# Mutating a nanobody against an archaeal Lrp/AsnC regulator

The target was an Lrp/AsnC family transcriptional regulator from Archaea.

Target sequence: MVHAFILISVRSGIEKNVVSKIKDIHGVLAVHEIFGEWDIISEVDVDSITALDRFVSERLRIIEGVRMTSTLIVKK

Starting nanobody, numbered sequentially along the chain: QVQLQESGGGLVQPGGSLRLSCAASGDISSSEFLGWYRQSPGKQRELVATILSSGNAIHVYSVKGRFTISRENAKNAWYLQMNSLKPEDTGVYYCHALDSDGDESWGQGTQVTVSS

Predicted structure:
Amino acid sequence: MVHAFILISVRSGIEKNVVSKIKDIHGVLAVHEIFGEWDIISEVDVDSITALDRFVSERLRIIEGVRMTSTLIVKK
Amino acid sequence: QVQLQESGGGLVQPGGSLRLSCAASGDISSSEFLGWYRQSPGKQRELVATILSSGNAIHVYSVKGRFTISRENAKNAWYLQMNSLKPEDTGVYYCHALDSDGDESWGQGTQVTVSS
């Protein structure tokens, strides 16, 4: 299992829509709308580093209006 | 791994204020996240606020305008100023640190109770 935090920047005005799309994805432990430089933070548990990369590329970055992501991996 | 100690929790009436402090046993200047989580009875621990190594503060939307996180690297400490407290803010508050190597540290928790 890989535990990680993902910071997400999105186009203005779609924050709640993006949170709604993320919160039900398998492996997502928490997702919050935040304010400041980043718009959304997600906490995830996934099976592997490869699964984390696919989650970011195939589930997060494909959502319309997602501009940037930054991933911090928790050391086991 | 740094050791973390919370202080400043307590019992307060709705609308009141508390200031939480986290003291770290070592240098926090390279930490990627320095934050606060809370755990309400029967719920999972959830993020309240964190401050990045860049100095940028992150607060969850539910505390916008009421809570403010800050850090003092020279004192190896960070703080959560909690204003306009509501009963739903009740819980155990934990300080949290995550460094660039992925080393995670948690405090023992301090109880915050907002009740008339």
């Amino acid at each position: 299992m890989v535990h990680a935090f993902i910071l997400i920047s999105v186009r203005s005005g779609i924050e709640k829509n993006v949170v709604s799309k993320i919160k039900d994805i398998h492996g997502v432990l928490a997702v919050h709308e935040i304010f400041g430089e980043w718009d959304i933070i997600s906490e995830v548990d996934v099976d592997s580093i490869t699964a984390l990369d696919r989650f970011v590329s195939e589930r997060l970055r494909i959502i319309e209006g997602v501009r940037m992501t930054s991933t911090l991996i928790v050391k086991k | 791994q740094v050791q973390l100690q919370e202080s400043g929790g307590g019992l307060v009436q709705p609308g009141g204020s508390l200031r939480l402090s986290c003291a770290a046993s070592g240098d926090i200047s390279s930490s990627e996240f320095l934050g606060w989580y809370r755990q309400s009875p029967g719920k999972q621990r959830e993020l309240v606020a964190t401050i990045l190594s860049s100095g940028n503060a992150i607060h969850v939307y539910s505390v916008k305008g009421r809570f403010t996180i800050s850090r003092e690297n020279a004192k190896n400490a960070w703080y959560l100023q909690m204003n306009s407290l509501k009963p739903e803010d009740t819980g155990v508050y934990y300080c949290h640190a995550l460094d660039s190597d992925g080393d995670e540290s948690w405090g023992q928790g301090t109880q915050v109770t907002v009740s008339s």

Nothing here was measured: every structure and every effect on binding came from computational prediction.

## CDR2 and CDR3 at the target's loops and strands

The first mutant changed Ser53 to Gly in the binder's CDR2, and predicted binding was improved. Neither residue made a lasting contact with the target, but neighbouring Ser54 gained a hydrogen bond to target Glu37. Glycine allows backbone angles that other residues resist, which may have helped the loop settle. This mutant became the parent, the design on which further mutations were made.

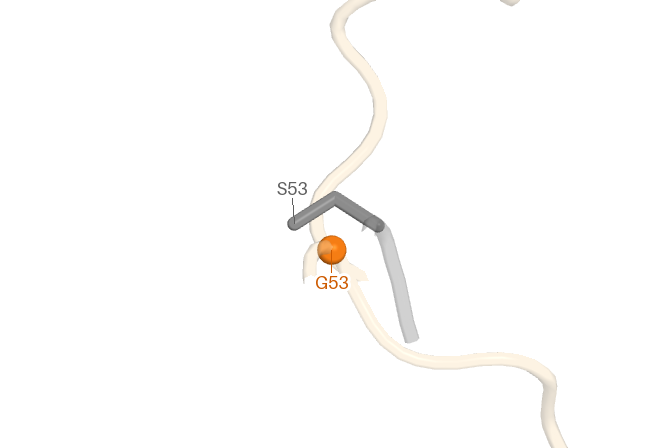
Ser53 to Gly, with no target residue near enough to draw; close-ups show old side chains in gray, new ones in orange and target residues in blue. These views use one predicted model apiece and draw its polar contacts as dashes; the discussion ignores those that don't recur across predictions.

Combining His59 to Tyr in CDR2 with Asp101 to Arg and Glu104 to Ile in CDR3 was predicted to be very harmful. In the parent, His59 formed a backbone hydrogen bond with target Phe35, Asp101 grazed target Lys75, and Glu104 lay against target Val74. The mutant could not be placed reliably on the target, so its contacts offered no explanation.

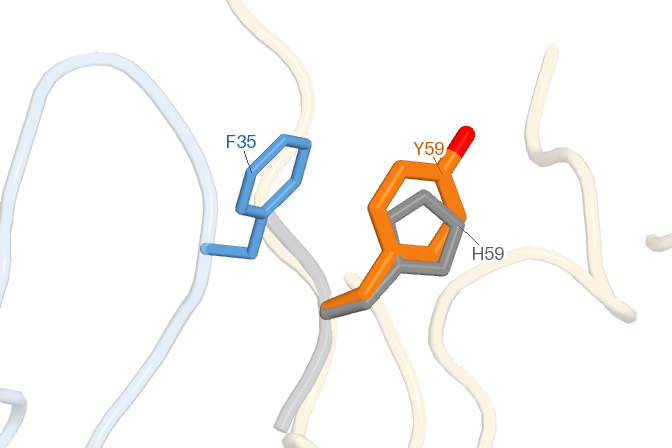
His59 to Tyr beside target Phe35.

With Leu98 to Ala in CDR3, predicted affinity was much lower. Leucine had nestled against target Phe5 and Val74, whereas alanine hardly reached Val74. The surrounding contacts shifted too: binder Leu52 traded target Leu7 for Leu72, and binder Ser54 lost its hydrogen bond. A methyl group was probably too small to fill this hydrophobic spot.

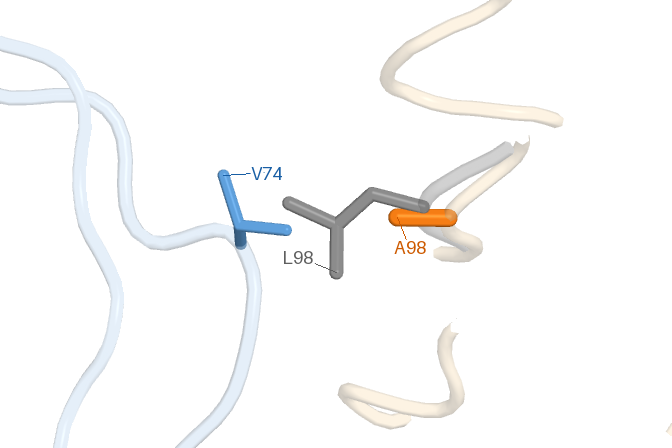
Leu98 to Ala near target Val74, with the parent laid onto the new pose.

## Around target Leu72 and Lys75

Glu32 to Ile, in CDR1, was predicted to diminish binding sharply. Both side chains rested against target Leu72, so the contacts did not explain the drop. The position may prefer a polar residue despite its greasy neighbour.

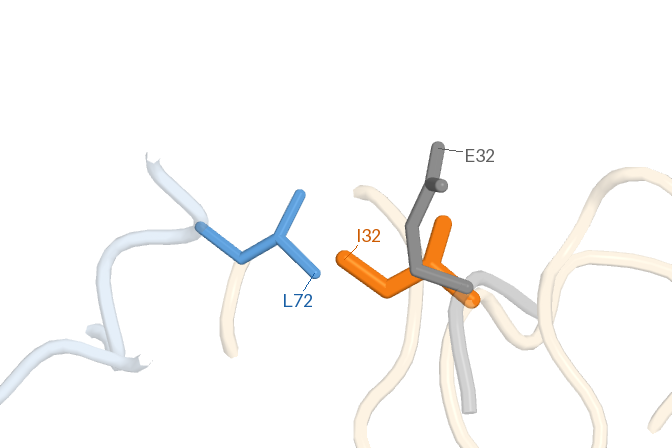
Glu32 to Ile beside target Leu72.

Predicted binding was reduced when Leu52 to Tyr and Ser54 to Ile in CDR2 were joined by Leu98 to Ser in CDR3. Tyr52 kept the contact with target Leu7 and exchanged Glu37 for Leu72, while Ile54 gave up the hydrogen bond to Glu37. Ser98 bonded to the backbone of target Val74 in place of leucine's hydrophobic contacts, and binder Gly102 lost its backbone bond to target Lys75. The gains, including a hydrogen bond from binder Tyr37 to target Glu43, apparently did not cover the losses.

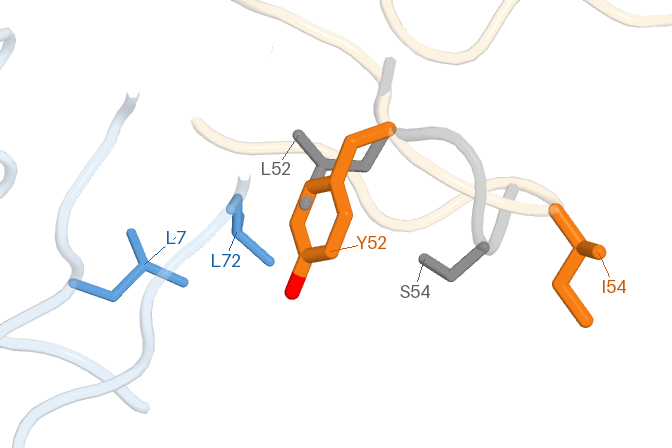
Leu52 to Tyr and Ser54 to Ile with target Leu7 and Leu72, the parent laid onto the new pose.

Changing Asp101 to Glu in CDR3 left predicted binding essentially unchanged. Either acid only brushed target Lys75, so the extra length added no real contact. The parent kept its aspartate.

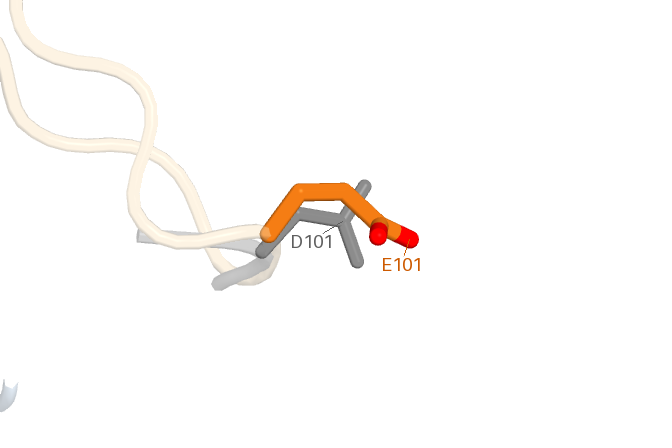
Asp101 to Glu, with no target residue close enough to show.

## CDR1 and the patch around target Phe5

The mutation Phe33 to Asp in CDR1 was predicted to be highly harmful. The phenyl ring had sat against target Phe5, Ile41 and Leu72, and with aspartate no dependable binding arrangement emerged. Burying a charge among such nonpolar side chains would probably be costly.

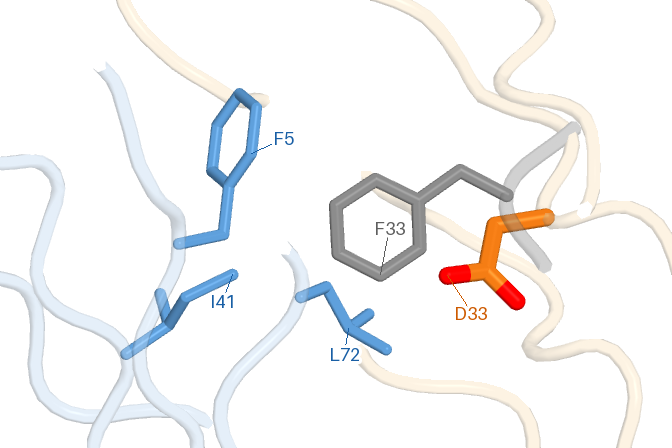
Phe33 to Asp laid onto the parent's pose, with target Phe5, Ile41 and Leu72.

At the same position, Phe33 to Tyr gave a far lower predicted affinity. Tyrosine still met target Phe5 and Leu72 but no longer Ile41, and binder Leu98 picked up a contact with Leu72. Those shifts were modest for so large an effect. The added hydroxyl may have been too polar or too bulky for the patch.

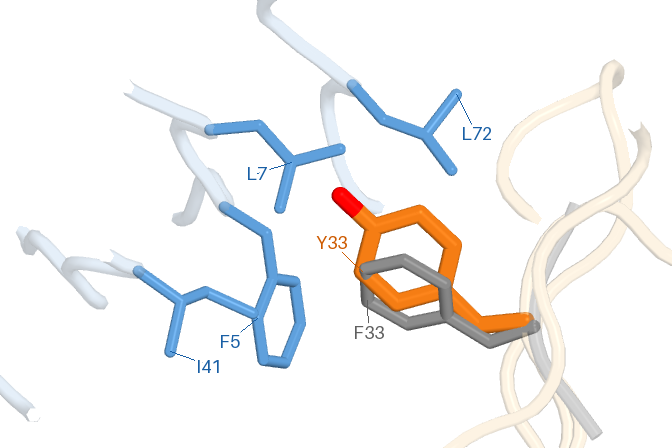
Phe33 to Tyr among target Phe5, Leu7, Ile41 and Leu72.

Phe33 to Asn, together with Ala57 to Leu and Ile58 to Trp in CDR2, was predicted to diminish binding greatly. In the parent, Ala57 skimmed target Phe35, Gly36 and Glu37, and Ile58 leaned on target Ile34. The mutant's placement was too uncertain to read. A polar amide on the hydrophobic patch and a crowded tryptophan were both plausible causes.

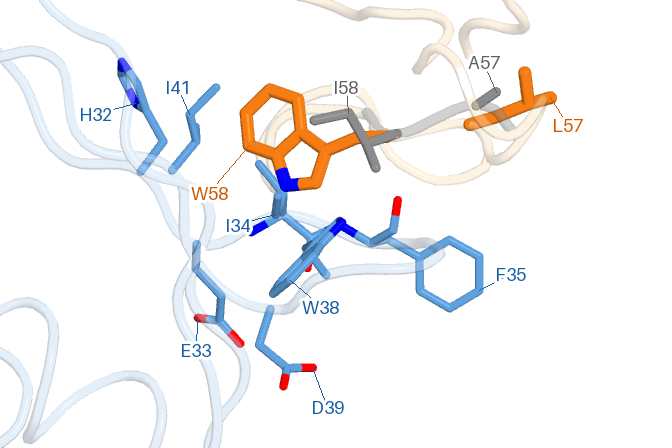
Ile58 to Trp and Ala57 to Leu laid onto the parent's pose, with target residues including Ile34, Phe35, Trp38 and Ile41.

Another mutant combined Phe33 to Tyr with Asp101 to Gln and Asp103 to Tyr in CDR3, and predicted binding was strongly reduced. Tyr33 held only target Phe5. Gln101 stayed marginal, while Tyr103 replaced a salt bridge to target Lys75 with packing against Lys75 and Lys76. Binder Glu104 gained a salt bridge to Lys76, but binder Glu32 and Ser54 lost their contacts. Since Tyr33 alone had been very harmful in the predictions, it could have accounted for this result.

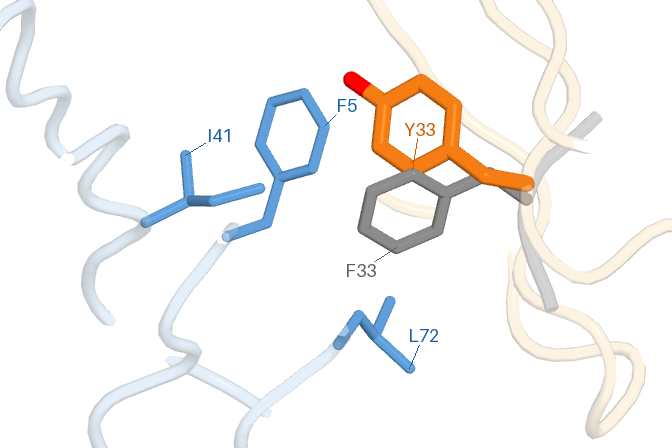
Phe33 to Tyr with target Phe5, Ile41 and Leu72.

## The backbone pairings at target Lys75 and Phe35

Predicted affinity was much lower for a CDR3 mutant carrying Asp101 to Gly, Gly102 to Ala and Glu104 to Ile. The parent's Gly102 had paired with the backbone of target Lys75, and its Glu104 had touched target Val74. No trustworthy complex was found for the mutant. Alanine may have strained a turn that needed glycine, although Ile104 was also a suspect, having appeared in an earlier mutant that could not be placed.

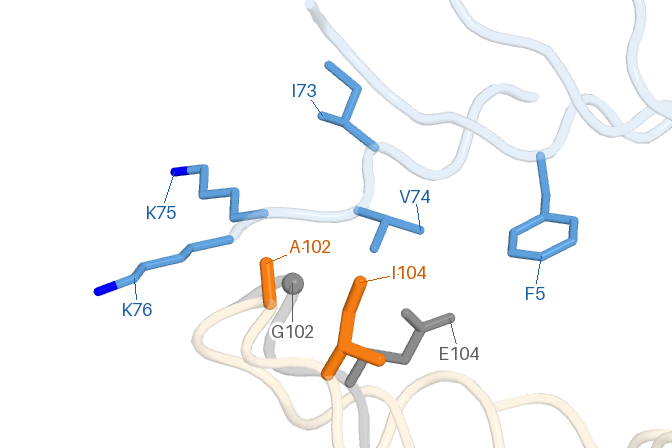
Gly102 to Ala and Glu104 to Ile near target Phe5, Ile73, Val74, Lys75 and Lys76.

In CDR2, the combination of Ser54 to Tyr, Asn56 to His and His59 to Met was predicted to be harmful. Tyr54 lost the hydrogen bond to target Glu37, though His56 supplied one, and Met59 preserved the backbone bond to target Phe35. In the adjoining framework, Val60 left target His32, and Tyr61 lost its backbone bond to target Glu33 while gaining contact with Phe35. Looser pairing along this target strand may have been the cost.

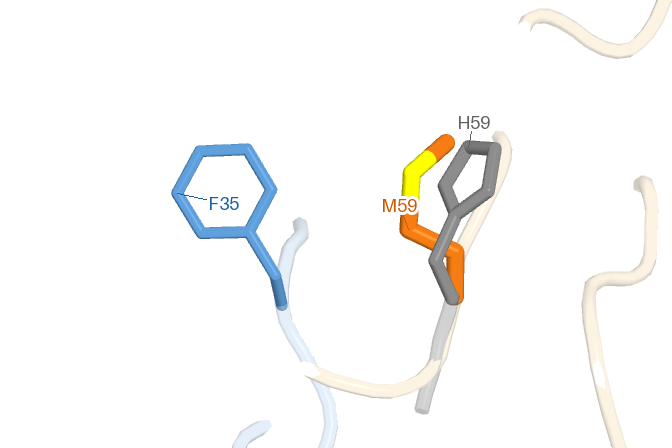
His59 to Met beside target Phe35.

Ser54 to Gly, His59 to Tyr and Asp103 to Tyr were together predicted to be harmless, with no clear gain, and the parent was retained. Binder Tyr59 kept the backbone bond to target Phe35, an interaction that needs no particular side chain. The hydrogen bond from position 54 to target Glu37 disappeared, and Tyr103 lay against target Lys75 without a salt bridge. Binder Asp101 gained a backbone hydrogen bond to Lys75, and binder Leu98 moved from target Val74 to Leu72. The lost polar contacts therefore seemed dispensable or replaceable.

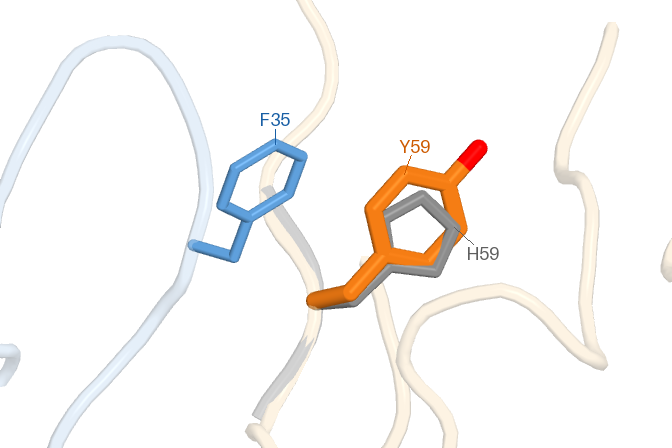
His59 to Tyr next to target Phe35.

## The hydrophobic face and its rim

Phe33 to Met in CDR1, with Ala57 to Leu and Ile58 to Ala in CDR2, was predicted to boost binding. Met33 covered target Phe5 and Leu72 but not Ile41, Leu57 still only skimmed target Phe35 through Glu37, and Ala58 maintained contact with target Ile34. Binder Ser54 lost its hydrogen bond. Flexible, nonpolar methionine and a smaller residue at 58 may have fitted the surface more comfortably, but neither was tested alone. All three mutations passed into the new parent.

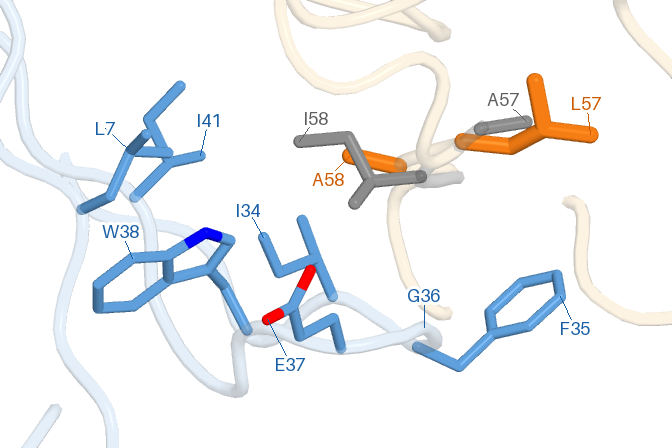
Ile58 to Ala and Ala57 to Leu with target Leu7, Ile34 through Trp38, and Ile41.

On this parent, Asp101 to Tyr in CDR3 left predicted affinity about the same. The ring, like the acid, scarcely met target Lys75, suggesting a tolerant position on the rim. The mutation was not kept.

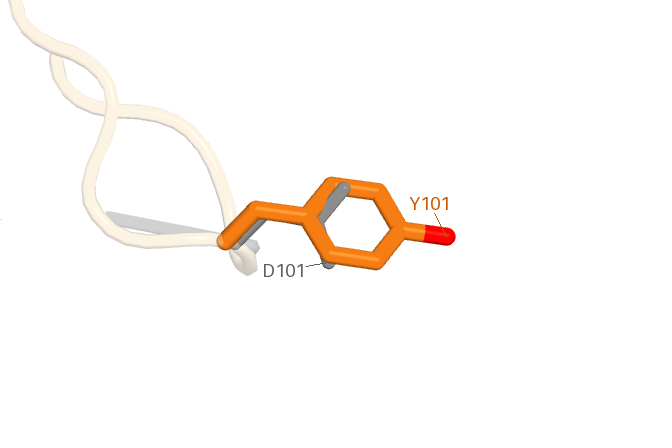
Asp101 to Tyr, with no target residue within drawing distance.

Predicted binding was improved by Glu32 to Gln in CDR1, Leu57 to Ala in CDR2 and Asp101 to Gly in CDR3. Gln32 eased away from target Leu72, positions 57 and 101 remained peripheral, and binder Ser54 recovered its hydrogen bond to target Glu37. Restoring alanine may have relaxed CDR2, or shedding negative charge may have helped, but the effects could not be separated. All three mutations were kept.

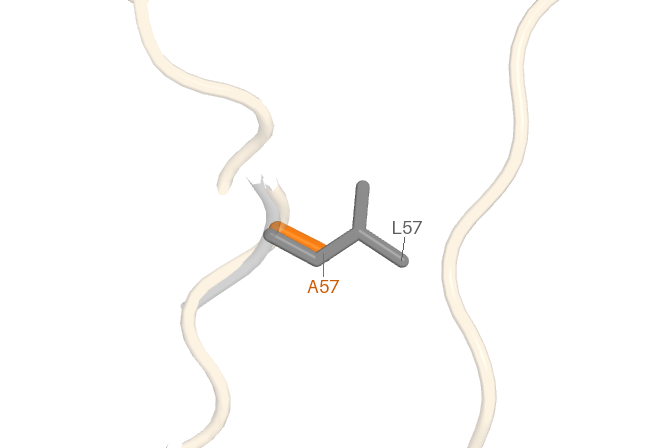
Leu57 to Ala, with no target residue near enough to appear.

## What this target wants from a binder

That mutant was the best design overall, with a confidently modelled interface and far higher predicted affinity than the starting nanobody. Its net mutations were Glu32 to Gln, Phe33 to Met, Ser53 to Gly, Ile58 to Ala and Asp101 to Gly.

Final sequence: QVQLQESGGGLVQPGGSLRLSCAASGDISSSQMLGWYRQSPGKQRELVATILGSGNAAHVYSVKGRFTISRENAKNAWYLQMNSLKPEDTGVYYCHALDSGGDESWGQGTQVTVSS

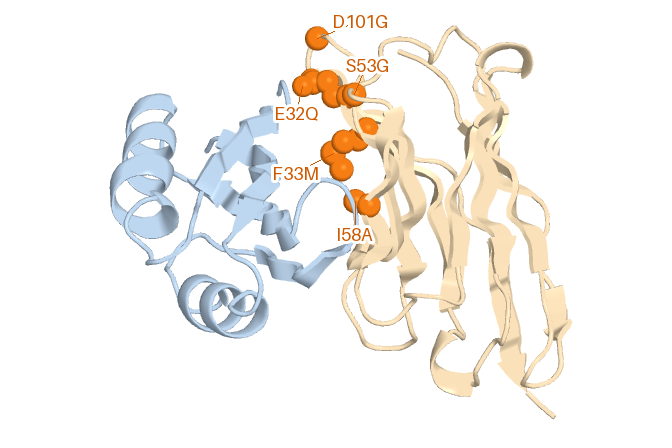
The final complex, with the target in pale blue, the binder in pale orange and side chains that differ from the start as orange spheres.

The predictions favored nonpolar side chains over the target's hydrophobic face: binder Met33 on target Phe5 and Leu72, Leu98 on target Val74, Leu52 on target Leu7 and Leu47 on target Ile41. Methionine or phenylalanine suited position 33, leucine was the best residue tried at 98, and alanine was enough at 58 to meet target Ile34.

They also favored keeping the backbone hydrogen bonds from binder His59, Tyr61 and Gly102 to target Phe35, Glu33 and Lys75, respectively. Glycine was preferred at binder position 53, near where Ser54 and Asn56 bonded to target Glu37, and polar glutamine or glutamate at 32. Binder position 101 accepted varied side chains, and the salt bridge from 103 was not essential.

The predictions argued against polar or charged residues at binder position 33, even tyrosine, and against alanine at 98 or isoleucine at 32. Tryptophan at 58, alanine at 102 and isoleucine at 104 also deserved caution, although they were only ever tested alongside other mutations.